Biochemist: The target is an SH3 domain-containing protein from Loktanella: MTGRACMTRRWRAVAATCVIWVTACPAVAQSATDLSVRDQFQQAFAALSQGDSVTAQRGYTNLMRTQDLGADLLDAAQRGLIAAQLMQLDRLVADNGPQGAAVAALVNEILIQMAMPDSALTAPQRRAIAARLPGVADAPMIARYRVRVVVASVRALPSSAQDSARVGRAPEGAVLDVVAIVPGREPGYDWARLAGGQGYVRIDLLVPLE

The starting design is a 78-residue minibinder: MSEEEKEKEAIKELKELLKELEEIRKNFDKESPETVKKKLFSIMDKIENIYFSLKKLSPEVRRLLKEAYDKATDLYFA

A model of the two together, with the target as the first chain:
Amino acid sequence: MTGRACMTRRWRAVAATCVIWVTACPAVAQSATDLSVRDQFQQAFAALSQGDSVTAQRGYTNLMRTQDLGADLLDAAQRGLIAAQLMQLDRLVADNGPQGAAVAALVNEILIQMAMPDSALTAPQRRAIAARLPGVADAPMIARYRVRVVVASVRALPSSAQDSARVGRAPEGAVLDVVAIVPGREPGYDWARLAGGQGYVRIDLLVPLE
Amino acid sequence: MSEEEKEKEAIKELKELLKELEEIRKNFDKESPETVKKKLFSIMDKIENIYFSLKKLSPEVRRLLKEAYDKATDLYFA
């Protein structure tokens, strides 16, 4: 009679759920919404200038979730977030080296931020940021590919899901510089990672340019 | 103080910040990264304060704010 395994499994799920939702906890969001937008920017900026990259990331993330923030303030919050993420990335690399799950995850978060369709960052600015990312900056171009369909979507992630924003379009015949071929989040397709942090295109929409 | 007078003062201050940003650019390799970062943080703080001091942004003020913020971003990520 081994009913304890079933009870242990039930309460183990509570702990895992708490970890996930505590890091995105509404209490932190509620605390941020008690302050004016100006005060929230001042607190996030103070954290950034003091080297508290975790607090700064939280502050700028909360600002980006603010309803009706406006394009100017959304742009400022995004730039602050990326600055905080790069500061945290430098710390992670210094502590753990450039090759680890935490570094890779943060690199991917920064690529997502740069790939947002409403980002006001310029292409040179995105290239400058990408040049600081381990595994992105020093990835050699492996090949050039040509788009073989009428239009290929360029995605923020190697995925067709809605959380992988469409960040660009590549018309038929366009030549793309590919730095990696990676498995998709969904089974069935691999994806080409484009140079300069430009995003991902499904590999089956491309042909190698010899 | 009227919004028009606040706007004129903001334009003047933003032009001064653009001059500071150009001096940082010229001296970028002559100063430590920490000194450059501190100067950029001071400038970014002033840009934010100007933004929040105005109830409405004229096209000229918006252009200068964007130019200053873009130049500071370029130097910060350089």
């Amino acid at each position: 009679m081994t009913g304890r395994a079933c009870m242990t499994r039930r309460w183990r799920a509570v702990a895992a759920t708490c970890v996930i939702w505590v890091t995105a906890c509404p209490a932190v969001a509620q605390s941020a919404t008690d302050l004016s937008v100006r005060d929230q920017f001042q607190q996030a900026f103070a954290a950034l200038s003091q080297g508290d990259s975790v607090t700064a990331q939280r502050g700028y993330t909360n600002l980006m979730r603010t309803q009706d923030l406006g394009a100017d303030l959304l742009d400022a919050a995004q730039r602050g977030l990326i600055a905080a993420q790069l500061m945290q990335l430098d710390r992670l690399v210094a502590d753990n080296g450039p090759q680890g799950a935490a570094v890779a995850a943060l690199v991917n978060e920064i690529l997502i931020q740069m790939a947002m369709p409403d980002s006001a960052l310029t292409a040179p600015q995105r290239r400058a940021i990408a040049a600081r990312l381990p595994g992105v900056a020093d990835a050699p171009m492996i090949a050039r590919y040509r788009v073989r369909v009428v239009v290929a979507s360029v995605r923020a992630l190697p995925s067709s899901a809605q959380d992988s924003a469409r960040v660009g379009r590549a018309p038929e015949g366009a030549v793309l510089d590919v730095v990696a071929i990676v498995p998709g989040r969904e089974p069935g397709y691999d994806w080409a990672r484009l140079a300069g942090g430009q995003g991902y295109v499904r590999i089956d929409l491309l042909v190698p340019l010899e | 103080m009227s919004e028009e007078e606040k706007e004129k003062e903001a334009i003047k201050e933003l032009k001064e910040l653009l001059k500071e940003l150009e001096e940082i650019r010229k001296n970028f390799d002559k100063e430590s990264p920490e000194t450059v970062k501190k100067k950029l943080f001071s400038i970014m703080d002033k840009i934010e304060n100007i933004y929040f001091s105005l109830k409405k942004l004229s096209p000229e003020v918006r252009r200068l704010l964007k130019e200053a913020y873009d130049k500071a971003t370029d130097l910060y990520f350089a």

How does it sit?

Structural biologist: The binder's second helix lies against the target's Val37 to Ser49 stretch and reaches Asp72 and Leu73. Its third helix runs along the target from Asp72 to Leu86 and on to Gln125, Ile129 and Arg132. These structures, like every binding outcome here, are computed rather than measured.

Biochemist: The binder's Phe41 rests on the target's Phe45, Leu48 and Ser49. Briefly, what does F41L do to predicted binding?

Structural biologist: It impairs it severely, and the model cannot place the mutant reliably. Leucine is still hydrophobic, but probably lacks the ring's reach and flat surface. The starting design remains the current lead.

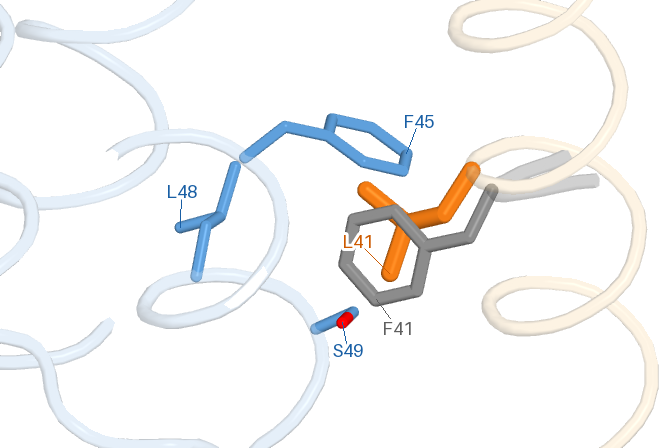
F41L overlaid on the earlier design's pose by the target's Phe45, Leu48 and Ser49, with the old side chain gray, the new one orange and target residues blue. Throughout, dashed lines are the polar contacts of just the one model drawn; some don't hold up in repeat predictions, and the text doesn't count them.

Biochemist: The binder's Leu57, in a loop, grazes the target's Asp72, while its Asp70 forms a salt bridge with the target's Arg79. Can L57R+D70Y out-bind the current lead?

Structural biologist: No, it is predicted to fall far short, with no dependable placement. Removing the partner of Arg79 is a plausible cause, but the two mutations cannot be separated.

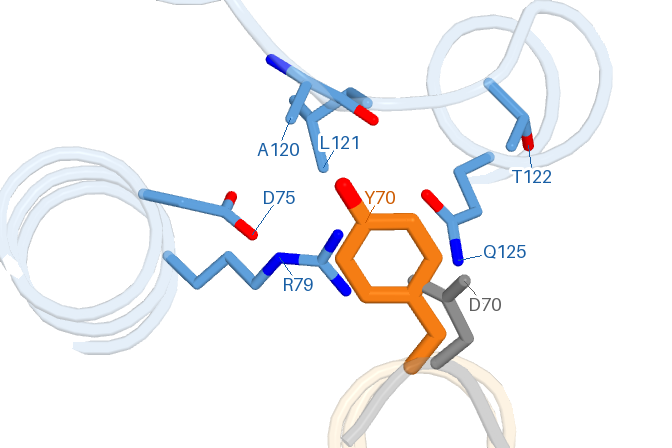
D70Y overlaid on the earlier pose, near the target's Asp75, Arg79, Thr122 and Gln125.

Biochemist: The binder's Tyr76 leans on the target's Ala83 and makes a backbone hydrogen bond with Arg132. Its Phe77 nestles against the target's Ile82, Ala83, Leu86 and Ile129. Is Y76H+F77M an improvement or a regression?

Structural biologist: A large predicted regression, and the binding position becomes uncertain. A smaller, more polar ring and a flexible chain may cover this nonpolar surface poorly, though either could be responsible.

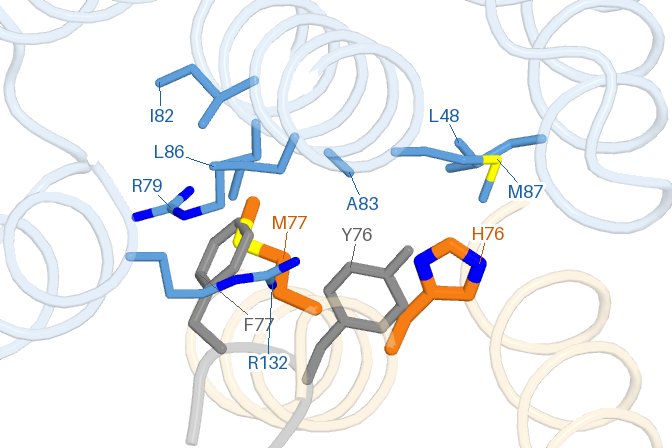
Y76H+F77M with the target's Ile82, Ala83, Leu86, Met87 and Arg132.

Biochemist: The binder's Glu48 only brushes the target's Phe41 and Phe45. Is E48Q a gain or a loss?

Structural biologist: Seemingly a gain in predicted binding. Gln48 settles against the target's Phe41. A neutral amide is easier to bury beside an aromatic ring than a carboxylate, which may explain it. This mutant becomes the current lead.

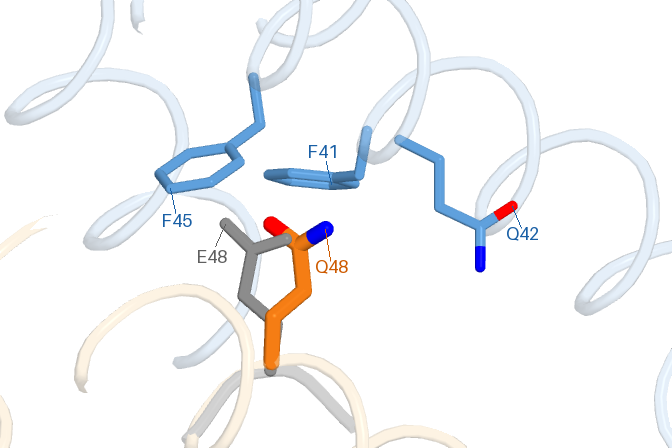
E48Q with the target's Phe41, Gln42 and Phe45.

Biochemist: The binder's Tyr51 lies over the target's Asp72 and Leu73. Would Y51W tighten or loosen the grip?

Structural biologist: Likely neither, by the prediction. Tryptophan touches the same residues, so the extra bulk seems merely tolerated. The binder's Phe77 picks up the target's Arg79, and its Lys66 no longer sits near that like charge, with no net benefit. Tyrosine stays.

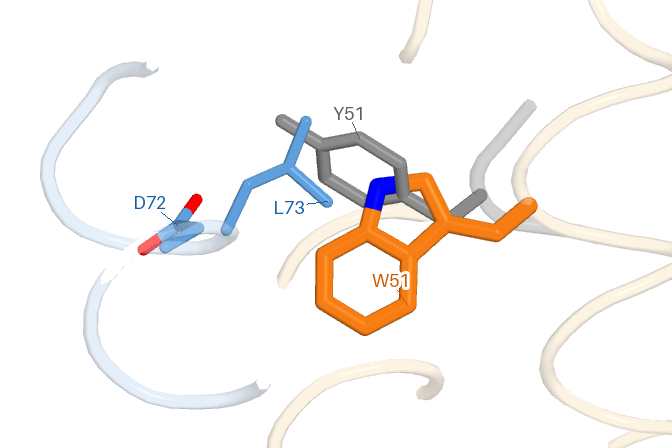
Y51W with the target's Asp72 and Leu73.

Biochemist: Back to the binder's Phe41, on the target's Phe45, Leu48 and Ser49. What does F41I do to binding?

Structural biologist: It impairs predicted binding badly, leaving no convincing arrangement. Like leucine, isoleucine suggests that hydrophobicity without the ring's size and shape is insufficient.

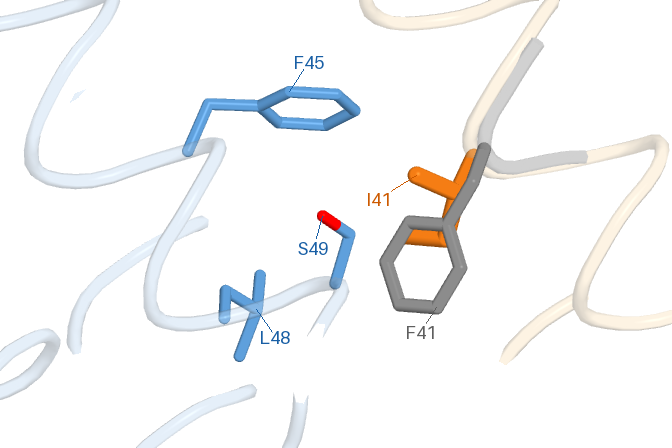
F41I overlaid on the earlier pose, by the target's Phe45, Leu48 and Ser49.

Biochemist: The binder's Phe77 sits among the target's Ile82, Ala83, Leu86 and Ile129. Can F77D out-bind the current lead?

Structural biologist: No, it falls far short in the model, which finds no trustworthy fit. Aspartate gives up the ring and brings a charge to a greasy patch, where shedding its water would probably be costly.

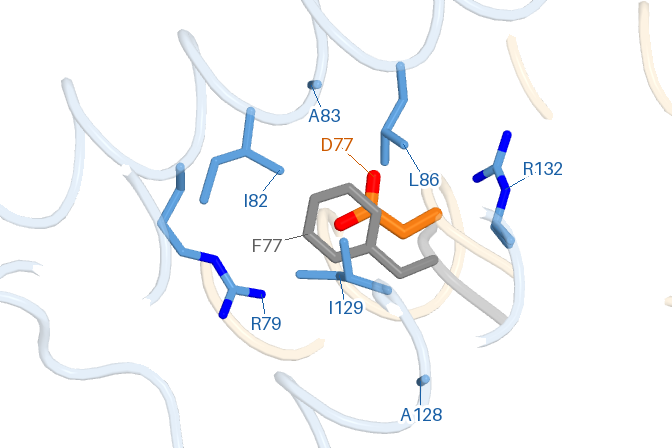
F77D with the target's Arg79, Ile82, Leu86, Ile129 and Arg132.

Biochemist: The binder's Lys37 has no lasting contact with the target, whereas its Phe41 meets the target's Phe45, Leu48 and Ser49. Is K37Y+F41T an improvement or a regression?

Structural biologist: A steep predicted regression, with the complex left ill defined. Small, polar threonine is the likelier cause, given the other substitutions at 41, but Tyr37's own effect is unknown.

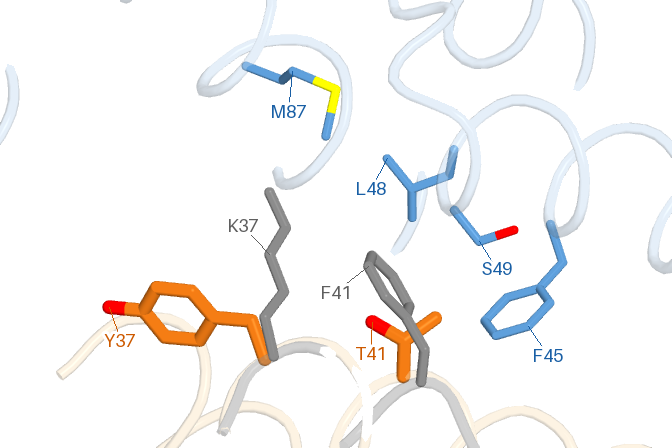
K37Y+F41T overlaid on the earlier pose, near the target's Phe45, Leu48, Ser49 and Met87.

Biochemist: The binder's Ser53 makes no consistent contact with the target. Is S53T a gain or a loss?

Structural biologist: Seemingly a wash, as modelled. Threonine just skims the target's Arg38, so the added methyl probably buries too little to matter. Serine is kept.

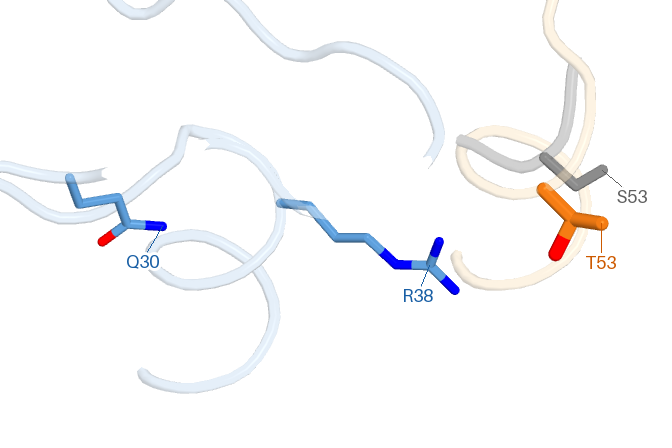
S53T with the target's Gln30 and Arg38.

Biochemist: Would F77N, replacing the binder's ring against the target's Ile82, Ala83, Leu86 and Ile129, tighten or loosen the grip?

Structural biologist: It is predicted to loosen it greatly, and no clear binding mode emerges. Asparagine is neutral, so charge alone is unlikely to explain the aspartate result. Both lack a large nonpolar surface.

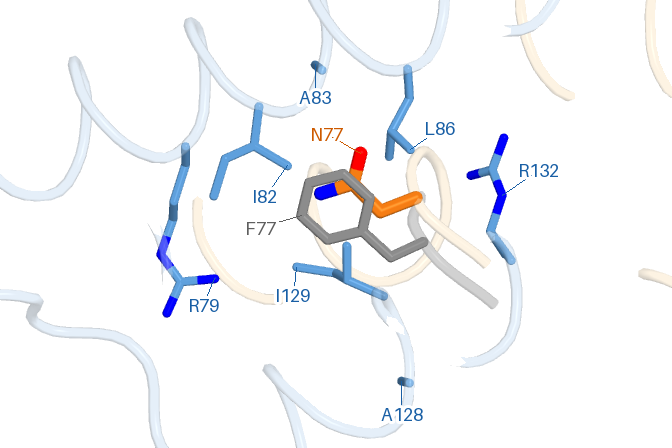
F77N with the target's Arg79, Ile82, Leu86, Ile129 and Arg132.

Biochemist: The binder's Arg62 forms a salt bridge with the target's Asp72, and its Asp74 hydrogen-bonds to the target's Gln125. What does R62Q+D74V do to binding?

Structural biologist: It sharply impairs predicted binding, and the placement is unreliable. Glutamine cannot supply the charge, nor valine the side-chain hydrogen bond. Either loss might account for it.

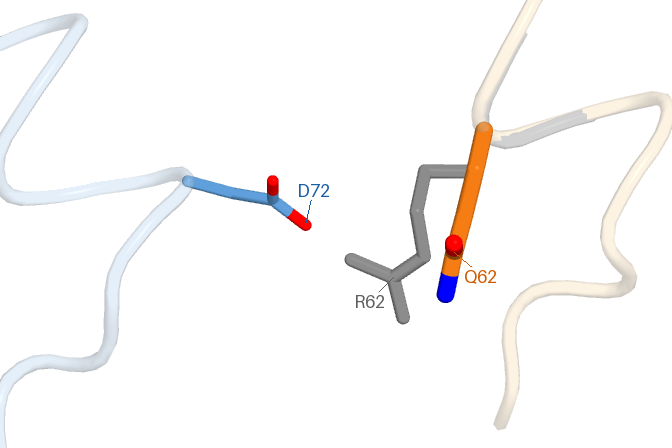
R62Q overlaid on the earlier pose, beside the target's Asp72.

Biochemist: Can F41V, changing the binder's contact with the target's Phe45, Leu48 and Ser49, out-bind the current lead?

Structural biologist: No, it is computed to fall well short. The binder adopts a different pose, with Val41 against the target's Asp72. Valine is presumably too short to hold the original patch.

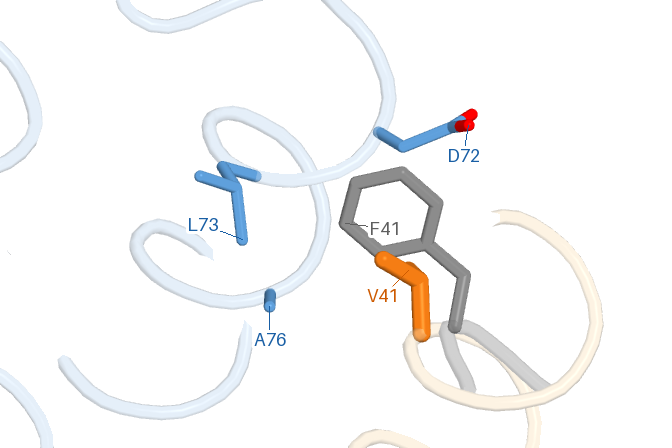
F41V with the old binder overlaid on the new pose, near the target's Asp72, Leu73 and Ala76.

Biochemist: The binder's Asp45 lies against the target's Phe45, and its Asp70 pairs with the target's Arg79. Is D45V+D70T an improvement or a regression?

Structural biologist: A major predicted regression. Val45 still meets the target's Phe45, but Thr70 only grazes Arg79 and Gln125. The binder's Lys66 is no longer close to Arg79, which does not rescue it. I suspect the lost salt bridge, though neither mutation is isolated.

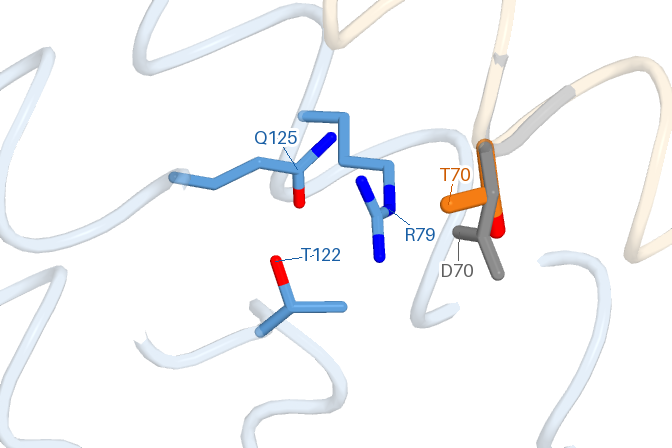
D70T with the old binder overlaid on the new pose, near the target's Arg79, Thr122 and Gln125.

Biochemist: Take the binder's Asp45 alone, against the target's Phe45. Is D45Y a gain or a loss?

Structural biologist: Seemingly a gain, going by the prediction. Tyr45 keeps that partner, and a ring probably suits it better than a carboxylate does. Farther off, the binder's Thr73 gains a hydrogen bond to the target's Gln125, and its Phe77 now also touches Arg79 and Gln125. D45Y joins E48Q in the current lead.

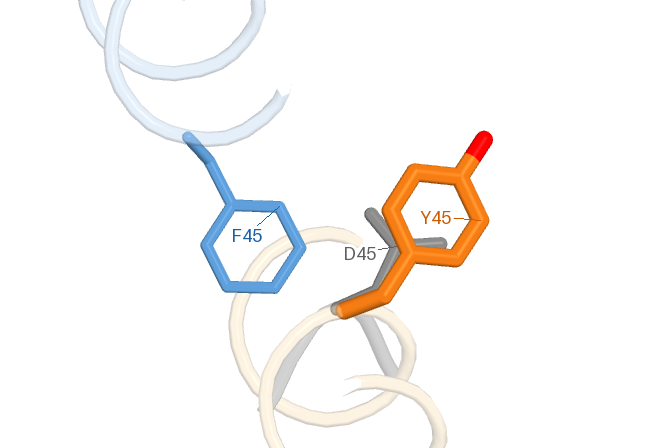
D45Y with the target's Phe45.

Biochemist: The binder's Phe77 now contacts the target's Arg79, Ile82, Ala83, Leu86, Gln125 and Ile129. In this background, would F77D tighten or loosen the grip?

Structural biologist: Loosen it drastically, the model says, again without a credible placement. The benefit of Tyr45 apparently cannot offset losing this ring.

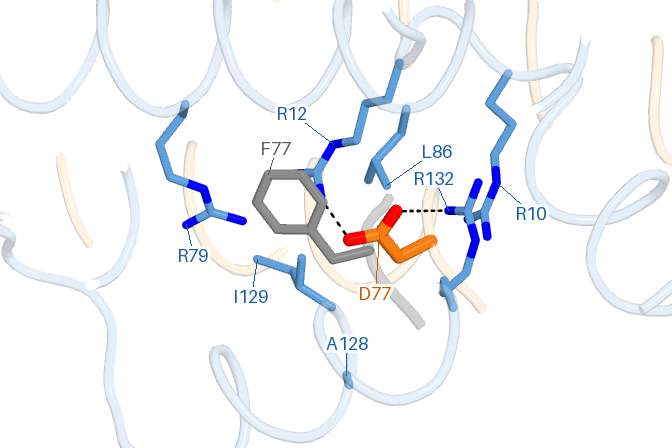
F77D with the target's Arg10, Arg12, Arg79, Leu86, Ile129 and Arg132.

Biochemist: The binder's Phe52 fits against the target's Val37, Arg38, Phe41 and Leu73, and its Tyr69 against the target's Ala76 and Arg79. What does F52L+Y69V do to binding?

Structural biologist: It impairs predicted binding heavily. Leu52 keeps the same neighbors, but Val69 loses Ala76. The binder's Thr73 and Phe77 stop packing against the target's Arg79, and Thr73 loses its bond to Gln125. Smaller side chains may seat the helices less snugly, though I cannot apportion the effect.

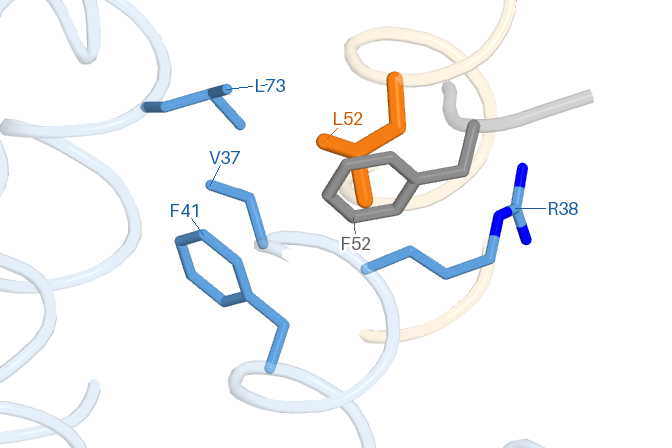
F52L with the target's Val37, Arg38, Phe41 and Leu73.

Biochemist: The binder's Met44 touches the target's Phe45, and its Tyr69 covers the target's Ala76 and Arg79. Can M44L+Y69F out-bind the current lead?

Structural biologist: Yes, it is predicted to, and both mutations are kept. Each new residue retains the old partners, so the contacts don't explain the gain. Leucine is less flexible and phenylalanine has no hydroxyl to bury; either might help.

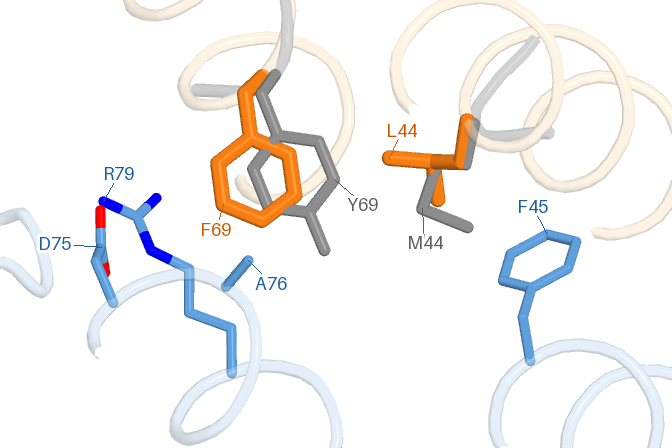
M44L+Y69F with the target's Phe45, Asp75, Ala76 and Arg79.

Biochemist: Which design is best overall?

Structural biologist: The one carrying M44L+D45Y+E48Q+Y69F. It is predicted to bind far better than the start, with a confidently modelled interface. Its sequence is: MSEEEKEKEAIKELKELLKELEEIRKNFDKESPETVKKKLFSILYKIQNIYFSLKKLSPEVRRLLKEAFDKATDLYFA

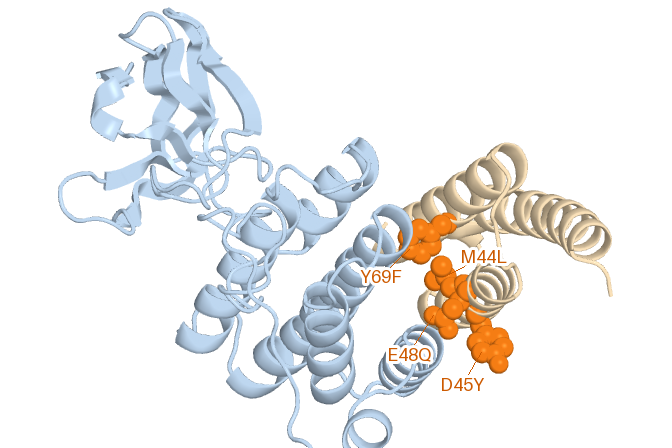
The whole final complex, with the target pale blue, the binder pale orange and side chains that differ from the start as orange spheres.

Biochemist: So what does this target want from a binder?

Structural biologist: The predictions favor phenylalanine at binder position 41, against the target's Phe45, Leu48 and Ser49, and at 77, against its Ile82, Ala83, Leu86 and Ile129. Around the target's Phe41 and Phe45 they favor uncharged side chains: glutamine at 48 and tyrosine at 45. Tyrosine and tryptophan serve equally at 51.

The evidence from paired mutations is less direct. It supports leucine at binder position 44 with phenylalanine at 69, and keeping the rings at 52 and 76. It also supports keeping the binder's Arg62, Asp70 and Asp74 opposite the target's Asp72, Arg79 and Gln125, respectively. Above all, the predictions argue against smaller aliphatic residues at 41, small polar ones at 77, and carboxylates beside the target's exposed phenylalanines.